Side-chain preferences of an antibody Fv against a stress-response A/B barrel protein

The starting design is an antibody Fv, modelled against helices and an adjoining loop of a stress-response A/B barrel domain-containing protein from Rubrobacteraceae. Nothing here is measured; every structure and outcome is a computed prediction.

The target sequence is: MVDHLVLFTVKGDARAEDVEDLLASLQGLKKEIPDVIDLSVGENFSERAQGYTHGLFARFRTVDDLRSYISHPEHLAVVEKLDALTTGRLVVDYDHEL

The starting design is: VH: QVQLQESGPGLVAPSQSLSITCTVSGFSLTEAAINWVRQPPGKGLEWLGMITIKEKLSYNSALKSRLSISKDNSKSQVFLKMNSLHTDDTARYYCARHMIGGMLYWGQGTTVTVSS VL: DIVLTQSPASLSASVGETVTITCRASGNVKDYLAWYQQKQGKSPQLLVYYADKLADGVPSRFSGSGSGTQYSLKINSLQPDDFGSYYCQHSYEDTKTFGGGTKLEIK

Modelled complex:
Amino acid sequence: MVDHLVLFTVKGDARAEDVEDLLASLQGLKKEIPDVIDLSVGENFSERAQGYTHGLFARFRTVDDLRSYISHPEHLAVVEKLDALTTGRLVVDYDHEL
Amino acid sequence: QVQLQESGPGLVAPSQSLSITCTVSGFSLTEAAINWVRQPPGKGLEWLGMITIKEKLSYNSALKSRLSISKDNSKSQVFLKMNSLHTDDTARYYCARHMIGGMLYWGQGTTVTVSS
Amino acid sequence: DIVLTQSPASLSASVGETVTITCRASGNVKDYLAWYQQKQGKSPQLLVYYADKLADGVPSRFSGSGSGTQYSLKINSLQPDDFGSYYCQHSYEDTKTFGGGTKLEIK
């Protein structure tokens, strides 16, 4: 199993309707990309957030499935929204045997 | 396929109310905000209002007292109501799906004529 | 409300020319500005969002620029299909406003 963790920071002046569009688009990737076993995205409510406003979790069977997801046209379209609305992101990918 | 389609009365008398339904397909109203826009014959575009995913409402300031927007997510429908019609309310009425920074998907619009 | 003033109101140009349409805002819209094309009898189509980002499928001969209160749409190498009306719109506030439009006609 491969887990894909993304922390991102939404711009302070981003419009609420645009952030809603981004989050709905991210959540929709589970339906649109068959390789995604599970996906969640939400606001970061941690007191130790270090400026990251949101987190995304996604799970795949293999590293190759993650690579296919990264280059998938539906994912690339959502990445353009992410790039427009955020100031930065941090990605962690790791293997596990769950 | 993302689609929006407006359905309205066509002809309405002055002082009456206008009701237009926007029916959406290819996406859920839990995924996008919807805008209403009108265009009088031979004139420019006029934004009327928006309803967000979470049902936050905003309206054109000059028309706010006459407008009401609502939706039914289970029916995939968004509703525009305008009271106290005038002949200047004659226009083509559009609904449009909000996408980042703009309105990407538009209905074909429905023409409403306000005439005695 | 923020008011958008487009200029020119109408413009005649030939196929292959380059044209620029301007949009002035009465207050700073902080790059929350979009451009739309509308062909006669058709629904509007989004060209540019966030001042300078092209919507999917829009040809690269279209470009947006500007900041603050002054924005422009540039169309390089006009094609026959580019003739029609153009509108700017801001989304900086809860209320949204369109510019008055620019009609682009074939010379």
């Amino acid at each position: 199993m491969v887990d894909h963790l993304v922390l991102f920071t939404v711009k302070g002046d981003a419009r609420a309707e645009d952030v809603e569009d981004l989050l709905a688009s991210l959540q929709g990737l589970k339906k649109e990309i068959p390789d995604v076993i599970d996906l969640s995205v939400g606001e970061n409510f941690s007191e130790r957030a270090q400026g990251y406003t949101h987190g995304l979790f996604a799970r795949f069977r293999t590293v190759d499935d993650l690579r296919s997801y990264i280059s998938h046209p539906e994912h690339l379209a959502v990445v353009e929204k992410l790039d427009a609305l955020t100031t930065g992101r941090l990605v962690v990918d790791y293997d596990h045997e769950l | 396929q993302v689609q929006l389609q407006e359905s309205g009365p066509g002809l309405v008398a002055p002082s009456q109310s206008l009701s237009i339904t926007c029916t959406v397909s290819g996406f859920s109203l839990t995924e996008a905000a919807i805008n209403w826009v009108r265009q009088p014959p031979g004139k420019g575009l006029e934004w009327l209002g928006m309803i967000t995913i979470k049902e936050k409402l905003s309206y054109n300031s000059a028309l706010k007292s006459r407008l009401s927007i609502s939706k039914d997510n289970s029916k995939s429908q968004v509703f525009l109501k305008m009271n106290s019609l005038h002949t200047d309310d004659t226009a083509r009425y559009y609904c449009a799906r909000h996408m980042i920074g703009g309105m990407l998907y538009w209905g074909q619009g429905t023409t409403v004529t306000v005439s005695s | 409300d923020i008011v958008l003033t487009q200029s020119p109101a109408s413009l005649s140009a030939s196929v292959g020319e380059t044209v620029t349409i301007t949009c002035r805002a009465s207050g700073n819209v902080k790059d929350y500005l979009a451009w739309y094309q509308q062909k006669q009898g058709k629904s509007p189509q989004l060209l540019v969002y966030y001042a300078d980002k092209l919507a999917d499928g829009v040809p690269s001969r279209f470009s947006g620029s500007g900041s603050g209160t002054q924005y422009s749409l540039k169309i390089n190498s006009l094609q026959p299909d580019d003739f029609g009306s153009y509108y700017c719109q801001h989304s900086y506030e809860d209320t949204k406003t369109f510019g008055g439009g620019t009609k682009l006609e074939i010379k």

Binder residues carry the label HC (heavy chain) or LC (light chain), and unlabelled residues belong to the target. Numbering is sequential along each chain.

The site is largely acidic. In CDR-H3, HC His98 rests against Glu17 and hydrogen-bonds to Asp18, which also bonds to the HC Gly101 backbone and to LC Tyr50. HC Ile100 lies across Asp18, Lys81 and Leu85. CDR-L3 holds Arg15 through backbone hydrogen bonds and a salt bridge from LC Asp94, while LC Tyr32 engages Asp13. Further salt bridges join LC Lys96 to Glu17 and HC Glu31 to Lys31. Each candidate is built on, and compared with, the best design so far, called the template.

The first candidate carries HC M99W and LC E93D, and its predicted affinity rises relative to the start. HC Met99 only grazes Asp18, Asp21 and Lys81, whereas tryptophan settles against Lys81, plausibly because a broad ring suits the lysine's hydrocarbon stem. LC Asp93 keeps the backbone hydrogen bond to Arg15. Neither swap can be credited alone, and both enter the template.

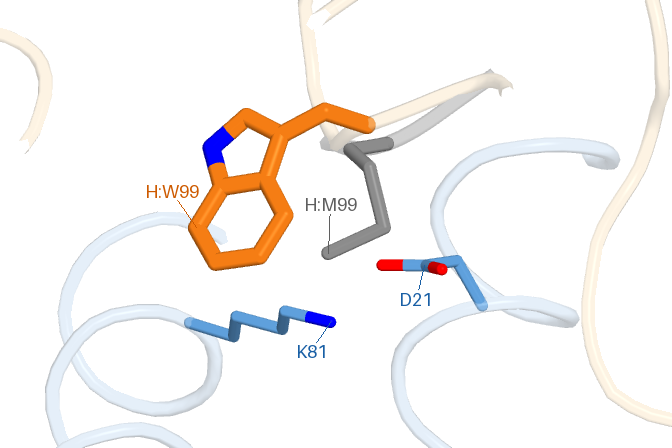
HC M99W is shown with the old side chain in gray, the new one in orange, and target Asp21 and Lys81 in blue. Here and below, any dashes link polar atoms that lie close in one sampled model; some don't hold up in repeat predictions, and the text doesn't count them.

LC S91G with LC D93Y is expected to weaken binding. Both positions give up their backbone hydrogen bonds to Arg15, and LC Tyr32 shifts its bonding from Asp13 to Arg15 and Asp18. Since the new residues still have the same backbone groups, the losses suggest a change in how the loop sits.

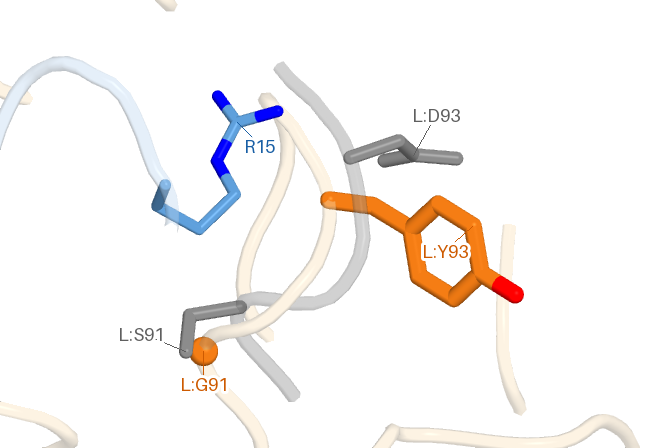
LC S91G and LC D93Y are shown beside target Arg15.

In this binder, LC S91G with LC D94E sharply reduces predicted binding. LC position 91 again loses its bond to Arg15, and the salt bridge from LC Asp94 dwindles to a glancing contact. Glutamate keeps the charge but adds a methylene, so reach may matter here, although the accompanying glycine could also displace the loop.

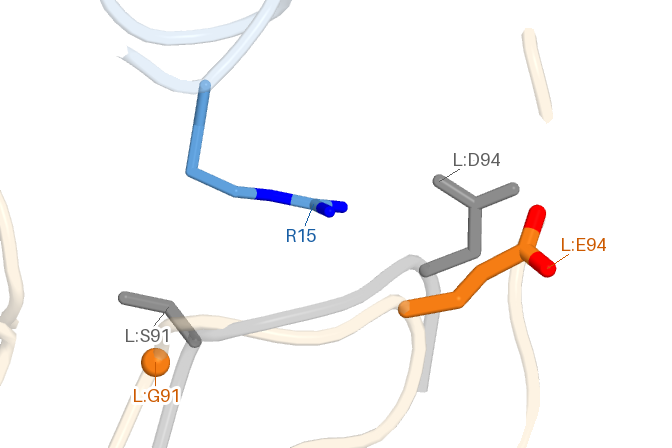
LC D94E and LC S91G are shown beside target Arg15.

HC A32S with HC H98Y is a large loss for modelled binding. HC position 32 has no lasting contact with the target in either form. The tyrosine preserves the histidine's contacts and also presses against Asp18, while LC Tyr32 loses contacts with Asp13. The larger ring may disturb its surroundings, but this pair does not separate the swaps.

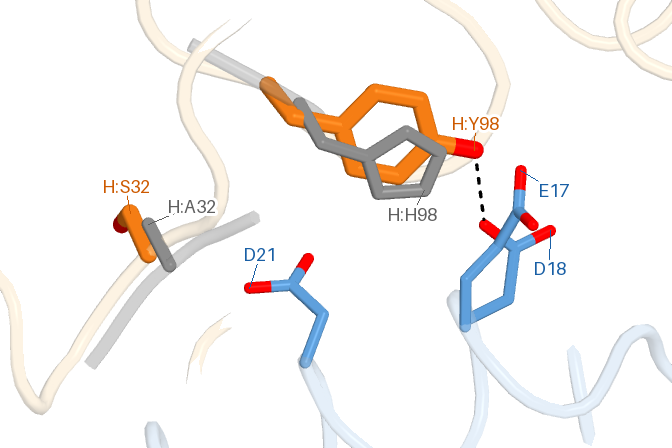
HC H98Y and HC A32S are shown with target Glu17, Asp18 and Asp21.

The candidate with HC W99N and LC D93G is, by prediction, probably a worse binder. Asparagine replaces the ring's packing against Lys81 with a hydrogen bond, which may be a poor exchange where water competes for the lysine. LC Gly93 retains its backbone bond to Arg15, but neighbouring LC Tyr92 does not, so a looser loop could contribute.

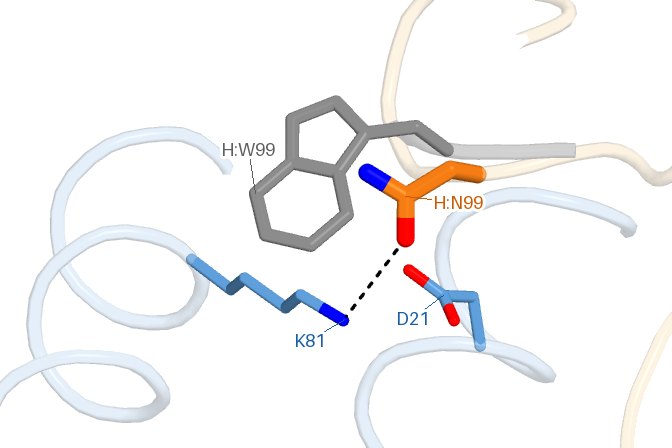
HC W99N is shown with target Asp21 and Lys81.

With LC K53R, computed affinity roughly matches that of the template. Arginine lies against Ala84 as lysine does, and no other contact changes. Either long, basic side chain seems adequate beside this small nonpolar residue, and the template keeps its lysine.

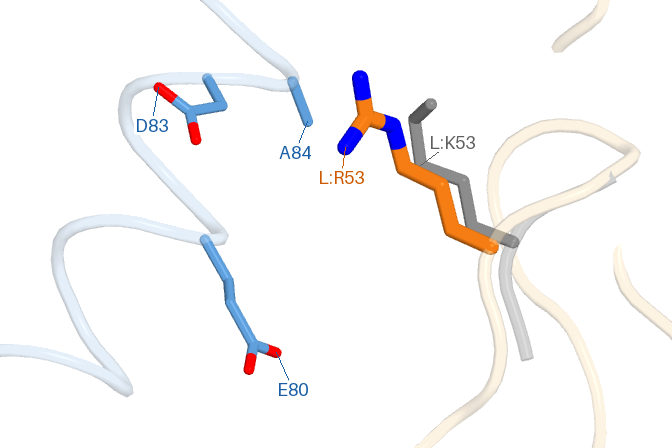
LC K53R is shown with target Glu80, Asp83 and Ala84.

HC I53L with HC G101N is expected to weaken binding greatly. Leucine maintains the contact with Glu20, but asparagine loses the glycine's backbone hydrogen bond to Asp18. HC Ile100 also lifts away from Asp18 and Asp21, and LC Tyr50 loses its bond to Asp18. This clustering suggests that HC position 101 has little room for a side chain, though the leucine's share is unknown.

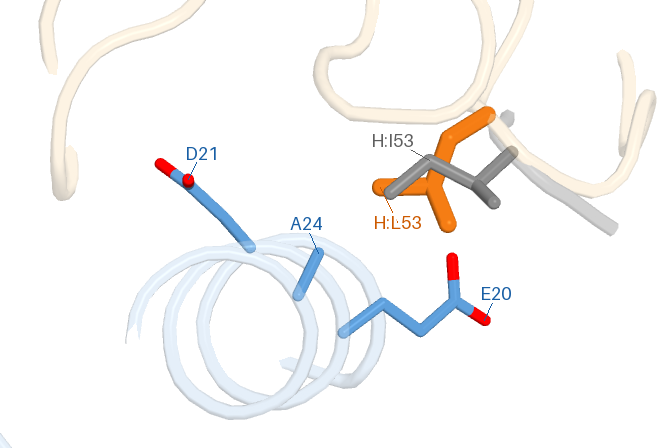
HC I53L is shown with target Glu20, Asp21 and Ala24.

In this template, HC K54R with LC Y49K strongly reduces modelled binding. Arginine takes over the lysine's contact with Glu20. In the framework, LC Tyr49 hydrogen-bonds to Glu80, which its replacement hardly reaches, and contacts with Ala84, Leu85 and Asp18 are lost elsewhere. An opposite charge apparently offers little unless it is placed to pair with the acid.

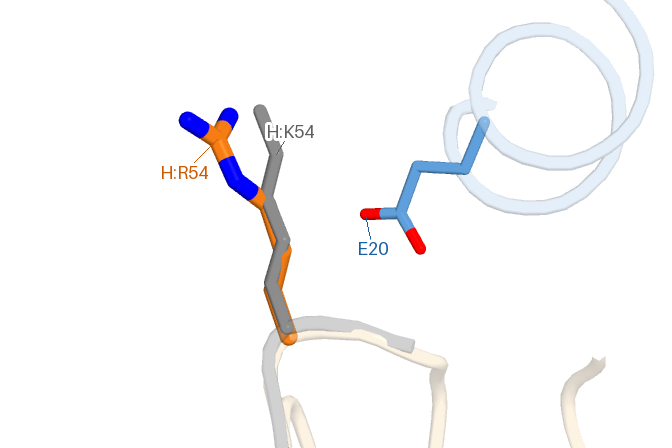
HC K54R is shown beside target Glu20.

LC Y49N alone is a large predicted loss for binding. Asparagine can donate a hydrogen bond but is much shorter than tyrosine, and it makes no sustained contact with the target. The bond to Glu80 disappears, as does the contact between LC Lys53 and Ala84. The tyrosine may therefore both reach the target and support its neighbours.

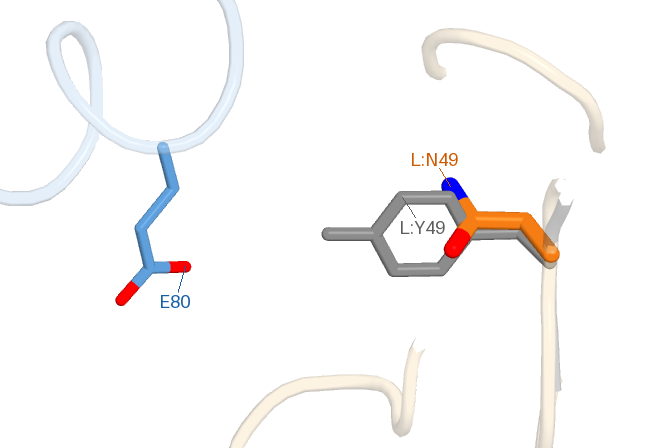
LC Y49N is shown beside target Glu80.

HC H98Y on its own probably makes a much worse binder, according to the prediction. Tyrosine again touches Glu17 and Asp18 and keeps the hydrogen bond to Asp18, while LC Tyr32 loses a bond to Asp13. The swap is thus harmful without HC A32S, although these modest contact changes do not explain the size of the loss.

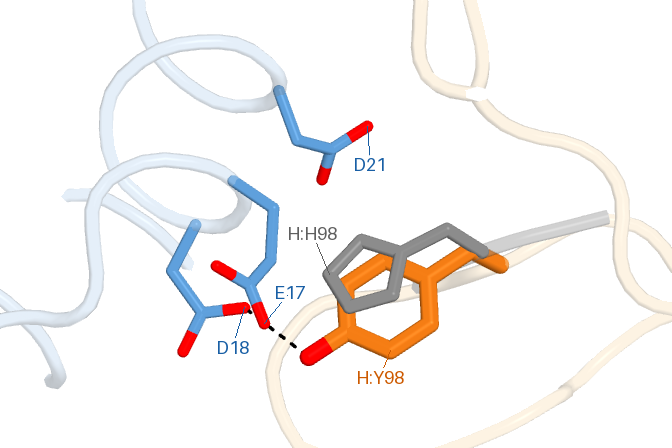
HC H98Y is shown with target Glu17, Asp18 and Asp21.

With LC Y49H, predicted affinity falls relative to the template. Histidine also loses the hydrogen bond to Glu80 and finds no stable partner. The penalty is smaller than with asparagine, and LC Lys53 stays against Ala84, which suggests that a ring preserves some of the tyrosine's supporting role.

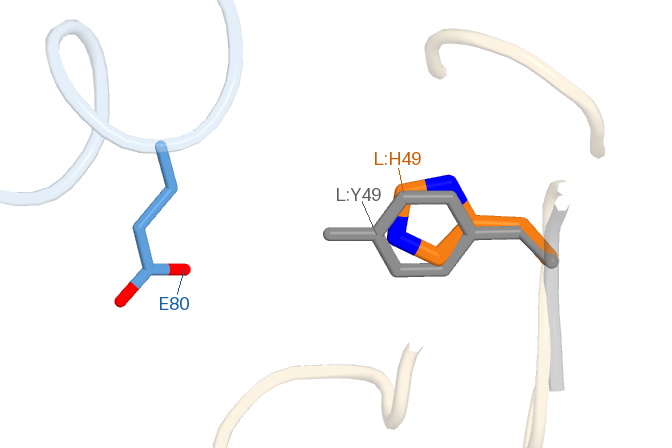
LC Y49H is shown beside target Glu80.

HC G101D is expected to weaken binding severely. The complex can no longer be modelled reliably, so no new contacts can be described. The glycine's backbone bonds to Asp18, and an aspartate would plausibly bring both crowding and charge repulsion to that spot, consistent with the earlier asparagine candidate.

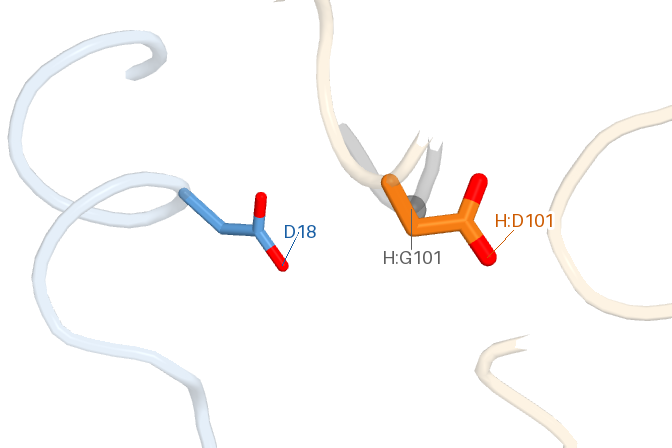
HC G101D is shown beside target Asp18.

In this binder, HC I53L with LC D94W markedly reduces computed binding. Leucine again keeps the Glu20 contact, and HC Thr52 gains a hydrogen bond there. Tryptophan leans on Ala16 but forfeits the salt bridge to Arg15. Both candidates that replace LC Asp94 lose this bridge and fare badly, which points to its value, although each carries a second swap.

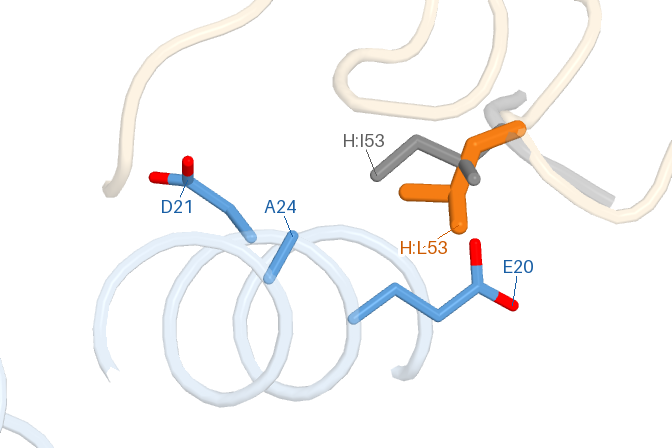
HC I53L is shown with target Glu20, Asp21 and Ala24.

HC H98K with LC K96R is a large loss for predicted binding. In the template, the histidine contacts Glu17 and Asp18, and the lysine pairs with Glu17 close to Arg15. The candidate has no dependable placement on the target, so the cause cannot be traced to either swap. Adding positive charge near these acids is evidently not sufficient.

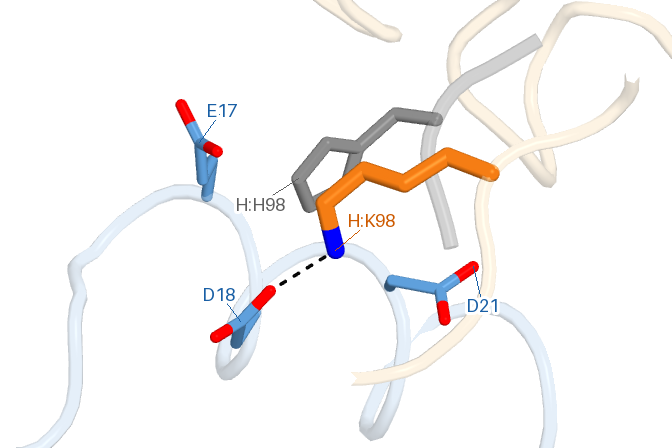
HC H98K is shown with target Glu17, Asp18 and Asp21.

The candidate with HC E31P and LC Y50H is modelled as probably a far worse binder. HC Glu31 only brushes Ala24 in the current template, as does proline. LC Tyr50 bonds to Asp18 and covers Ala84 and Leu85, whereas the smaller histidine merely skims them. That retreat is a likely cause, though proline may also strain CDR-H1.

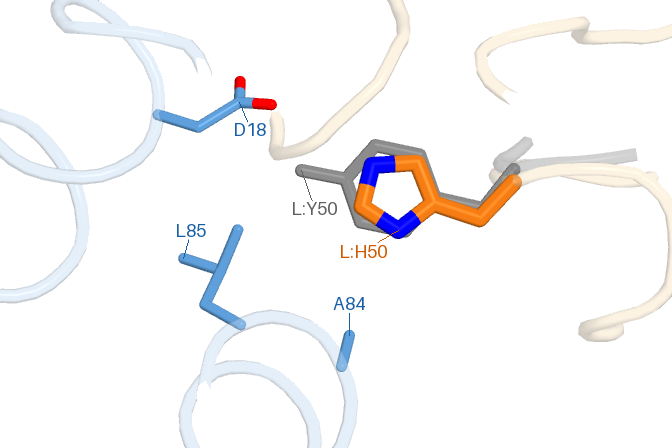
LC Y50H is shown with target Asp18, Ala84 and Leu85.

With LC Y50I, computed affinity drops below that of the template. Isoleucine holds none of the tyrosine's contacts, and LC Tyr32 loosens from Asp13. Hydrophobicity alone seems insufficient where tyrosine offers both a ring for Ala84 and Leu85 and a hydroxyl for Asp18.

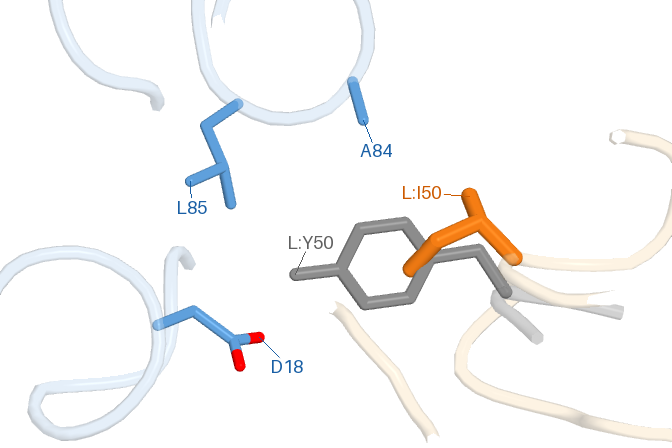
LC Y50I is shown with target Asp18, Ala84 and Leu85.

LC A55K is expected to improve binding. Alanine has no persistent contact with the target, whereas lysine forms a salt bridge with Glu80. LC Tyr49 and LC Asp56 close against the same glutamate, and HC Ile100 regains a backbone hydrogen bond to Asp21. The lysine probably helps by adding a charge pair without sacrificing a contact, and it may offset repulsion between LC Asp56 and Glu80. The swap joins the template.

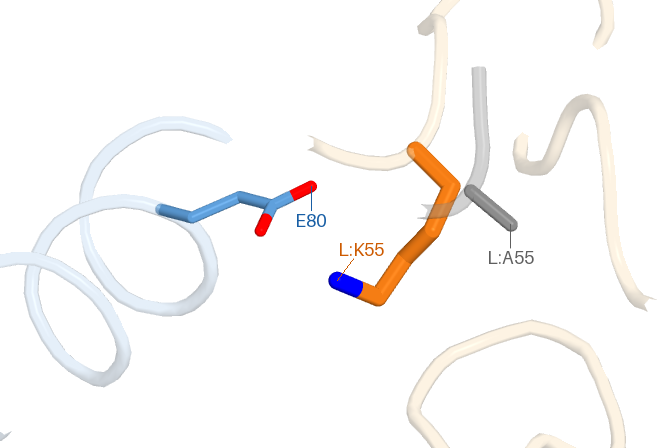
LC A55K is shown beside target Glu80.

In the updated template, HC I100L with LC D93F reduces predicted binding. Leucine still meets Asp18, Lys81 and Leu85 but loses both the packing and the backbone bond at Asp21, perhaps because it branches further from the backbone. Phenylalanine loses the backbone bond to Arg15, as tyrosine does at this position. Either swap could be responsible, and neither is kept.

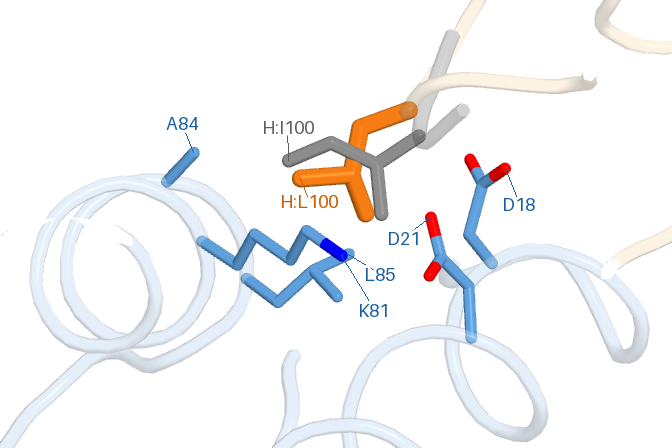
HC I100L is shown with target Asp18, Asp21, Lys81, Ala84 and Leu85.

The best design overall carries HC M99W, LC E93D and LC A55K. It is predicted to be a far better binder than the start, and its interface is modelled with confidence.

Its sequence is: VH: QVQLQESGPGLVAPSQSLSITCTVSGFSLTEAAINWVRQPPGKGLEWLGMITIKEKLSYNSALKSRLSISKDNSKSQVFLKMNSLHTDDTARYYCARHWIGGMLYWGQGTTVTVSS VL: DIVLTQSPASLSASVGETVTITCRASGNVKDYLAWYQQKQGKSPQLLVYYADKLKDGVPSRFSGSGSGTQYSLKINSLQPDDFGSYYCQHSYDDTKTFGGGTKLEIK

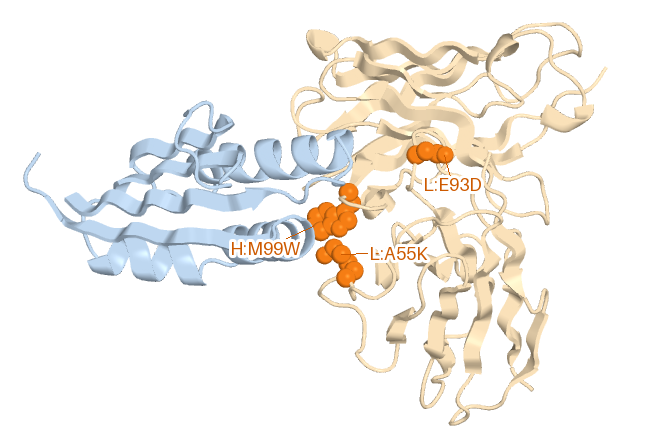
The final complex is shown with the target in pale blue, the binder in pale orange, and the side chains that differ from the start as orange spheres.

Against this target, the predictions favor a binder that surrounds Asp18 with closely fitted hydrogen bonds, from histidine at HC 98, glycine at HC 101 and tyrosine at LC 50, whose ring also covers Ala84 and Leu85. Glu80 is best met by tyrosine at LC 49 and lysine at LC 55, while LC 53 accepts lysine or arginine. On the weaker evidence of paired swaps, they also favor tryptophan at HC 99 against Lys81, isoleucine at HC 100 between Asp21 and Leu85, and a CDR-L3 that holds Arg15 through its backbone and an aspartate at LC 94.

The predictions disfavor adding a side chain at HC 101, enlarging HC His98, or shortening LC Tyr49 or LC Tyr50, and, less certainly, placing glycine at LC 91 or an aromatic residue at LC 93. Although the site is acidic, added positive charge is favored only where it reaches a carboxylate from a previously unused position and leaves the existing hydrogen bonds intact.